Mutating a minibinder against an ascorbate-specific EIIA protein

The target is the ascorbate-specific PTS system EIIA component from the Terrabacteria group.

Target sequence: MIDGFNLTKELICFEKGFENWEDAIKASSKGLLEQGFIKESYVDSMIDSVKEYGPYIVIAPNIAMPHARPEAGSNKVGFSVMLCEEAVGFSKAPEHQARLFVTLSCVNADTHLMMLQALVGILGDDDKFQKILNSTTKEEILEIFE

Starting binder sequence: RRARRARERRRLVGRFTIDIEADGGEVTIRASAVRGPSPEARRAALMLENLIRLVLIDAEQMGITSARIDFVIR

In silico complex, binder last:
Amino acid sequence: MIDGFNLTKELICFEKGFENWEDAIKASSKGLLEQGFIKESYVDSMIDSVKEYGPYIVIAPNIAMPHARPEAGSNKVGFSVMLCEEAVGFSKAPEHQARLFVTLSCVNADTHLMMLQALVGILGDDDKFQKILNSTTKEEILEIFE
Amino acid sequence: RRARRARERRRLVGRFTIDIEADGGEVTIRASAVRGPSPEARRAALMLENLIRLVLIDAEQMGITSARIDFVIR
Repeated sequence: MIDGFNLTKELICFEKGFENWEDAIKASSKGLLEQGFIKESYVDSMIDSVKEYGPYIVIAPNIAMPHARPEAGSNKVGFSVMLCEEAVGFSKAPEHQARLFVTLSCVNADTHLMMLQALVGILGDDDKFQKILNSTTKEEILEIFE
Repeated sequence: RRARRARERRRLVGRFTIDIEADGGEVTIRASAVRGPSPEARRAALMLENLIRLVLIDAEQMGITSARIDFVIR
């Protein structure tokens, strides 16, 4: 829980997979858009950052953490969780494939760094990470991120 | 009591910690990792490396021009 944010079912989705990473980022952003956390310009900025810097948002095999600068269109602190059945490729390299997308919305640099640190505590826990990858219900995801 | 805390530490061999702070135009990354050949230790090391790179890219985008990395290996 960061800055009063609690993950909700509206910010969790399960997808089969995507032919390209741009569509995956858009899909992972849908709940954040609908719930008012980000503007469309923020989604565009996330995609532009991957094009500029390469797939730096793939922090480990199977995990991507899309994000952009708050000024690009973030309104509220939060994140979404999308789990794909099939890995989405950010490049031809096998280490740039992701099934889990945790898309971040932060309103300033301090909150952004705090959110990264908190999420890494969950995603870096091997048992929790495997439970996430094996989840089939939103309730399972909520329990892990509580 | 002893068993619970000890199991958590042993079960988490290969886990890393990372603490990130921005202050006065500088980002500080304080990290620790357990060295080892296990798959868990290797995953933790890879993830830590990627996170440091990600934070430095984020810092550059935010206009932060200085970075300090304090690293402890156990």

Every structure and binding outcome described here comes from computation, not experiment.

1. The binder mutation A45→R is predicted to boost binding. Neither side chain at this helix 1 position holds a steady contact with the target. Binder F16 newly meets target G124, but the contacts do not clearly explain the gain. This variant becomes the parent sequence.

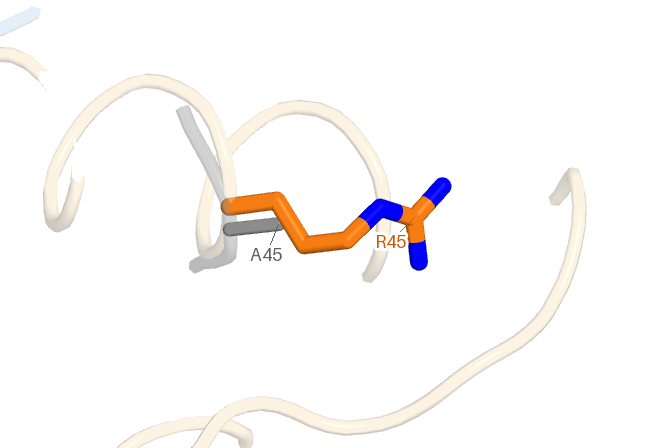
A45→R, with the old side chain gray and the new one orange; target residues, blue in close-ups, are too distant to appear here. These views use one predicted model apiece and draw its polar contacts as dashes; the text follows the consensus of the predictions, so the two can differ.

2. With L12→I, predicted binding is essentially unchanged. Neither isomer engages the target from strand 1, which may explain the indifference, although binder D58 loses its packing against target H112. The mutation is not kept.

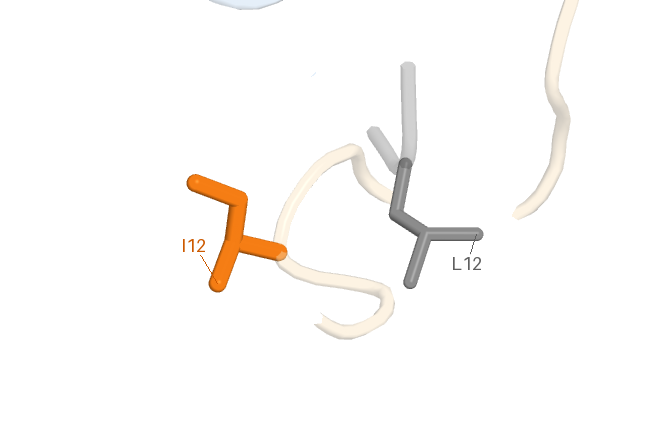
L12→I, with the old binder laid onto the new pose and no target residue near enough to draw.

3. Together, E8→A, R10→L, V13→N and E60→R give a predicted gain. The binder shifts, bringing its previously idle strand 1 positions into play: A8 meets target L113, and L10 meets target L116 and Q117. Nonpolar side chains probably suit this leucine-bearing helix better than charged ones. Meanwhile, binder position 13 leaves target G121, R60 only grazes target Y53, and binder I20 releases target L113 and Q117. All four mutations are carried forward.

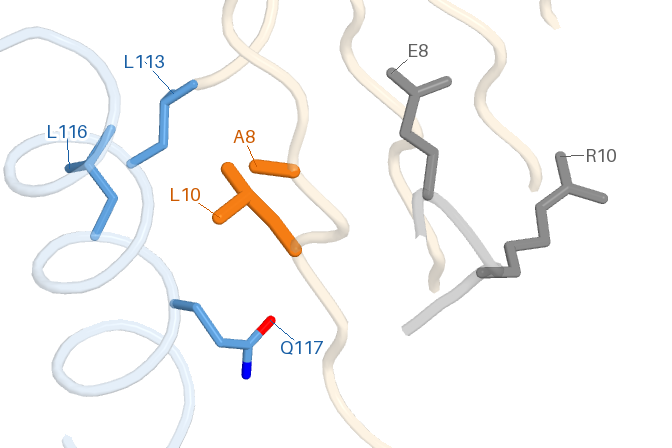
R10→L and E8→A beside target L113, L116 and Q117, with the old binder laid onto the new pose.

4. L12→I, I18→L and E49→R are predicted to strengthen binding. Position 12 touches target G124 as before, and the other two make no steady contact. The benefit may be indirect, through better seating of strand 1: binder A6 reaches target D110, L10 adds target V120, and the R9 backbone hydrogen-bonds to target Q117. All three mutations join the parent sequence.

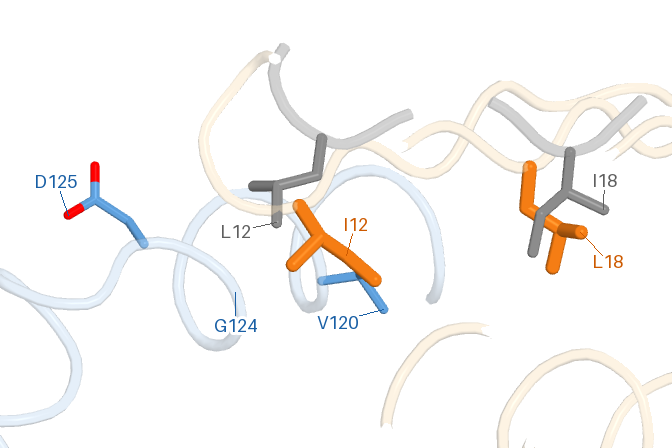
L12→I and I18→L, shown with target V120, G124 and D125.

5. R7→M, L10→Y, L51→Y and R60→Q bring a large predicted loss. Binder Y51 adds contacts with target M65 and L116, but Y10 trades target L116 and V120 for A118 and G121. Binder A6, A8 and R9 lose their partners, suggesting that the larger rings displace strand 1. The parent sequence stays.

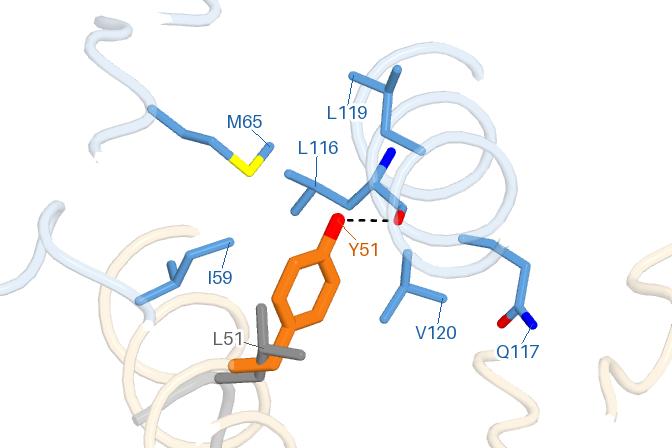
L51→Y among target I59, M65, L116 and V120.

6. Predicted binding is sharply reduced by A6→V, R43→Q and L51→F. Binder R43 forms a salt bridge with target D126, hydrogen-bonds to the target L123 backbone and rests against target F129. The shorter, neutral glutamine touches only target P61. That loss plausibly outweighs the new contact between F51 and target L116, and the variant is dropped.

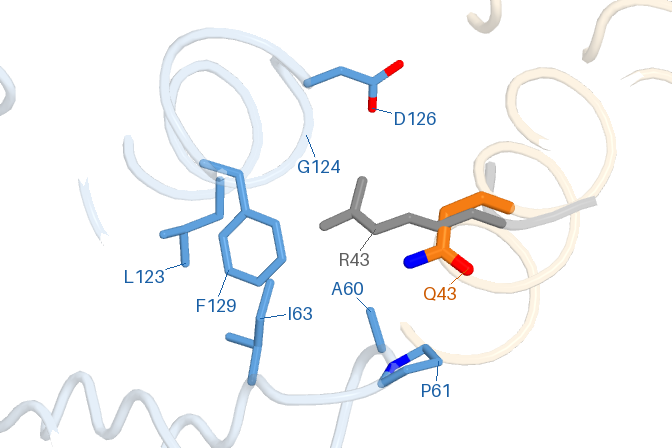
R43→Q near target P61, L123, D126 and F129.

7. L10→R, P39→E and M62→F are predicted to weaken binding greatly. Binder F62 spreads from target A109 onto neighbors including H67 and H112. However, R10 abandons target L116, Q117 and V120 for a salt bridge with target D3, probably a poor exchange for nonpolar packing. None is kept.

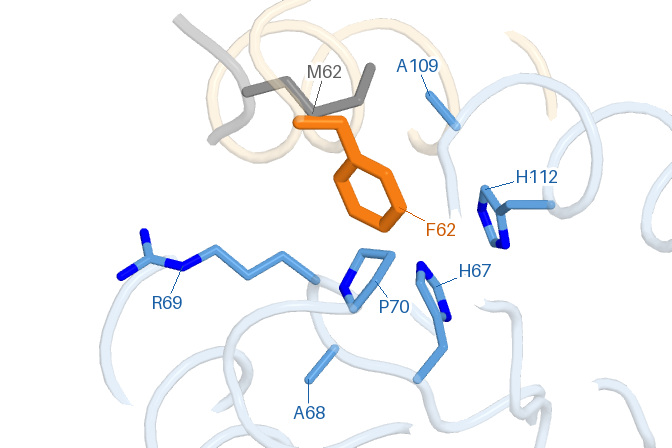
M62→F against target H67, R69, P70, A109 and H112.

8. A large predicted loss follows A6→K, R9→N, L10→N and N50→I. Polar N10 retains only target Q117, and position 9 loses its backbone hydrogen bond. Binder I50 still touches target I59, but its hydrocarbon side chain cannot bond to that residue's backbone as asparagine does. The variant is discarded.

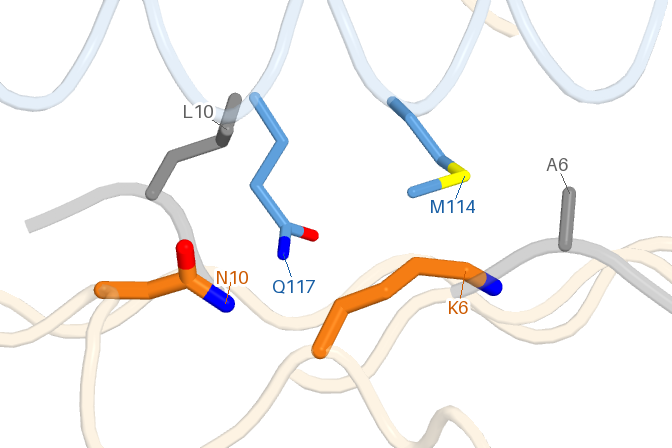
L10→N and A6→K near target M114 and Q117, with the old binder laid onto the new pose.

9. R9→K, I57→W and R60→L are predicted to be very harmful. Binder W57 meets target Y53 and Y56 just as isoleucine does, gaining no partner for its bulk. L60 leaves target Y53, and hydrogen bonds from binder positions 9, 13 and 61 disappear, which may account for the decline. The parent sequence stands.

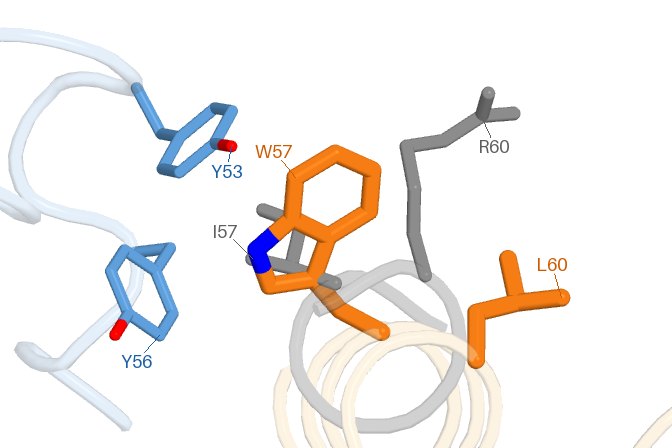
I57→W and R60→L beside target Y53 and Y56.

10. On its own, L46→I is predicted to diminish binding. Leucine lies against target P61, whereas isoleucine merely brushes it, and binder N13 loses its hydrogen bonds. Branching nearer the backbone apparently fits less well here, despite the identical size. Leucine is retained.

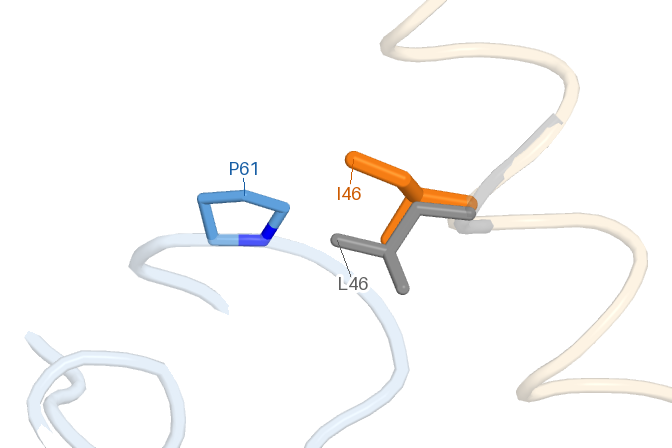
L46→I next to target P61.

11. Predicted binding falls steeply with M47→I, L51→N, L54→I and I57→Y. In the parent sequence, these helix positions cover a hydrophobic surface that includes target Y56, I59, V120 and L123. The variant cannot be placed reliably on the target, so no new contacts can be interpreted. It is set aside.

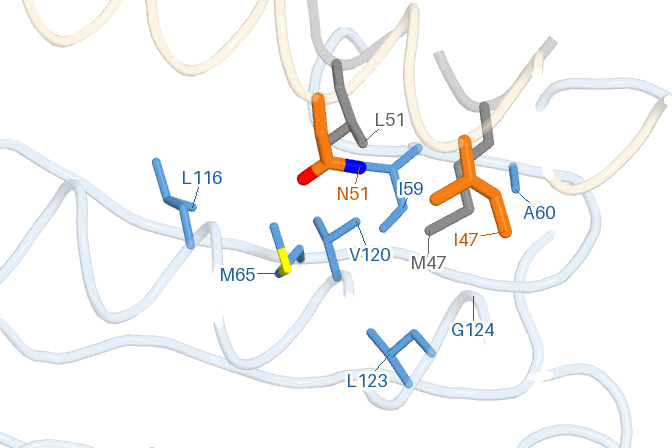
M47→I and L51→N, shown with target I59, A60, V120 and L123.

12. R9→W, L10→K and E40→L are predicted to diminish binding severely. Binder L40 settles against target D126, but positions 9 and 10 disengage, as do binder A6 and A8. Like arginine earlier, lysine at position 10 seems ill suited to target L116 and V120. The mutations are not adopted.

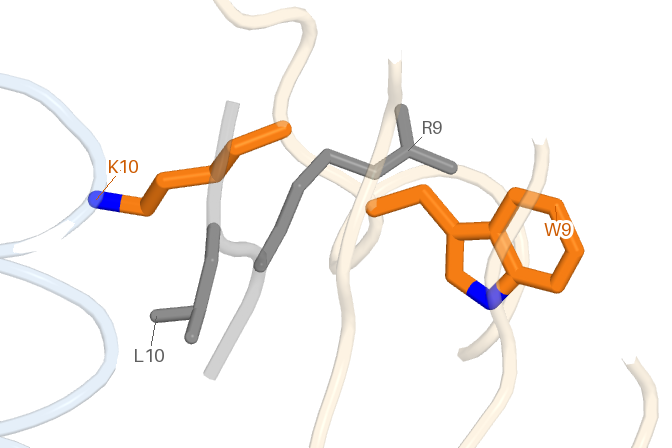
L10→K and R9→W, with the old binder laid onto the new pose and no target residue within drawing range.

13. Combining A8→L, N13→Y, N50→L and Q61→F produces a large predicted loss. Packing broadens at positions 8, 50 and 61, but hydrogen bonds vanish: from N13 to target G124 and D126, from N50 to target I59, and from Q61 to target S49. Extra hydrophobic surface appears unable to replace them, and the parent sequence is retained.

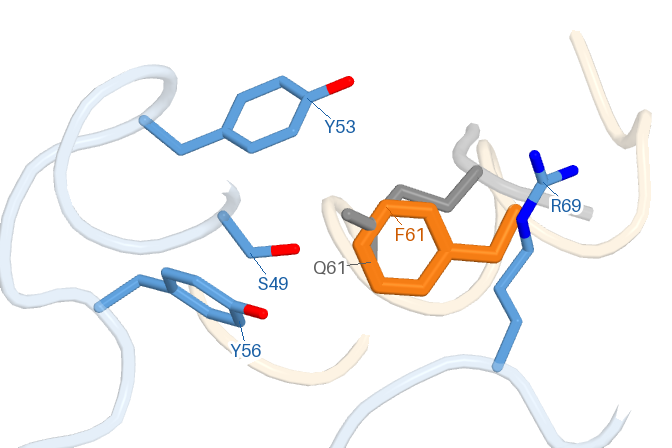
Q61→F among target S49, Y53, Y56 and R69.

14. A6→H, N13→Q and Q61→L are predicted to weaken binding. Binder L61 keeps target Y53 and R69 but cannot hydrogen-bond to target S49. Q13 loses the bonds that asparagine makes despite sharing its amide group, suggesting that length matters in this loop. The variant is not kept.

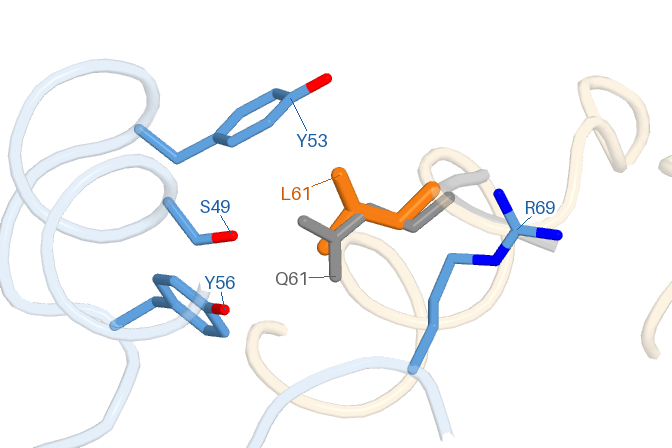
Q61→L among target S49, Y53, Y56 and R69.

15. With R7→M, R43→K, L51→G and D58→Y, predicted binding is greatly reduced. Binder K43 preserves the salt bridge but not the bond to the target L123 backbone. G51 has no side chain to offer target I59 and V120, and Y58 forfeits aspartate's hydrogen bonds to target H67 and H112. Any of these could contribute, and all four mutations are dropped.

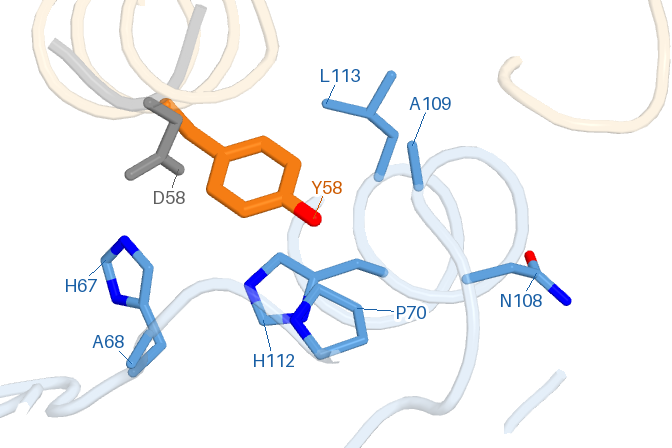
D58→Y near target H67, P70, A109 and H112.

16. R4→T, R9→G and L51→K are predicted to be severely harmful. No dependable arrangement of the complex emerges, so the cause is uncertain. Burying lysine's charge where leucine meets target I59 and V120 would probably be costly. The parent sequence remains.

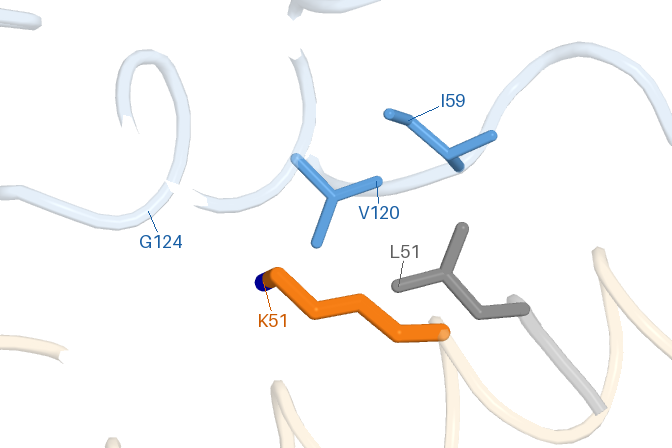
L51→K, shown with target I59, V120 and G124.

17. A8→E, R9→D, M47→F and Q61→R lead to a large predicted loss. Binder F47 adds target V120, but the acidic E8 and D9 lose hold of target L113 and Q117. Binder R61 gains a hydrogen bond to target Y56 yet sits near target R69, where like charges may repel. The variant is discarded.

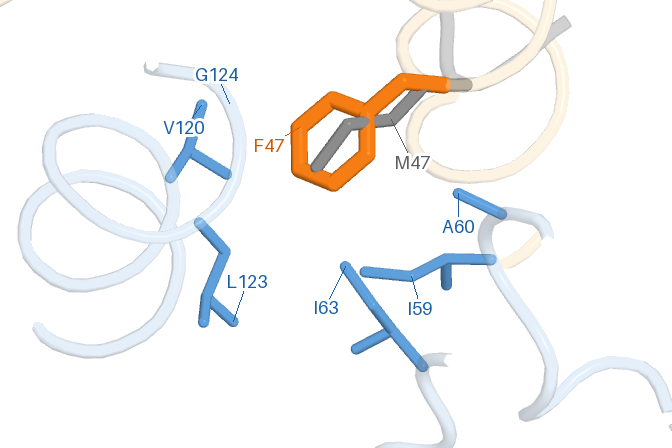
M47→F among target I59, A60, V120, L123 and G124.

18. Predicted binding is reduced by R5→F, R9→A, R11→Y and I57→V. Binder A9 keeps the backbone bond to target Q117, so that bond does not require arginine, and V57 still touches target Y53 and Y56. The mutated sites explain little, although the loss of binder N13's hydrogen bonds may matter. None is carried forward.

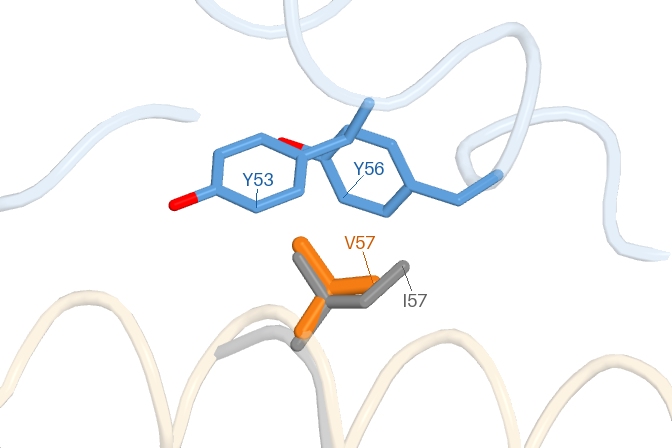
I57→V beside target Y53 and Y56.

The best design is variant 4, which carries E8→A, R10→L, L12→I, V13→N, I18→L, A45→R, E49→R and E60→R. Its interface is confidently modelled, and its predicted binding is far better than that of the starting design.

Final binder sequence: RRARRARARLRINGRFTLDIEADGGEVTIRASAVRGPSPEARRARLMLRNLIRLVLIDARQMGITSARIDFVIR

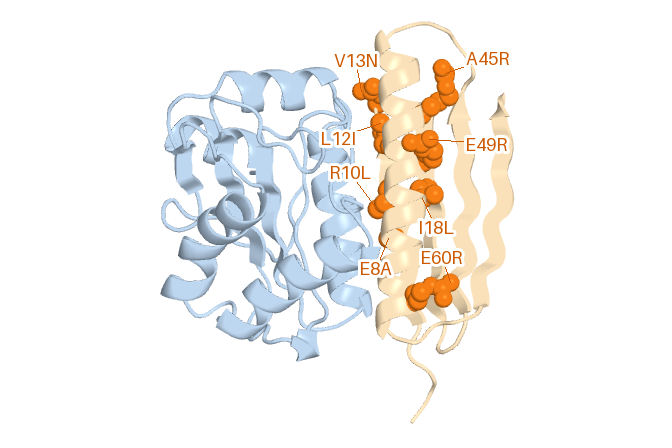
The final complex, with the target pale blue, the binder pale orange and side chains that differ from the start as orange spheres.

The predictions favor a binder helix with a nonpolar face: L46 on target P61, M47 on target I59 and L123, L51 on target I59 and V120, and L54 and I57 around target Y56. Matched polar groups border that face. Binder R43 pairs with target D126, N50 bonds to the target I59 backbone, D58 to target H67 and H112, and Q61 to target S49.

They also favor seating strand 1 along the target, with a small A8 on target L113, an aliphatic L10 on target L116 and V120, and the position 9 backbone bonded to target Q117. In the following loop, the short amide residue N13 bonds to target G124 and D126.

The predictions disfavor charge at binder positions 8, 10 and 51, aromatic rings at 10 and 51, isoleucine at 46, and trading hydrogen bonds for hydrophobic bulk. Most of these preferences are inferred from combined mutations, so they are less certain for any single position than for the interface as a whole.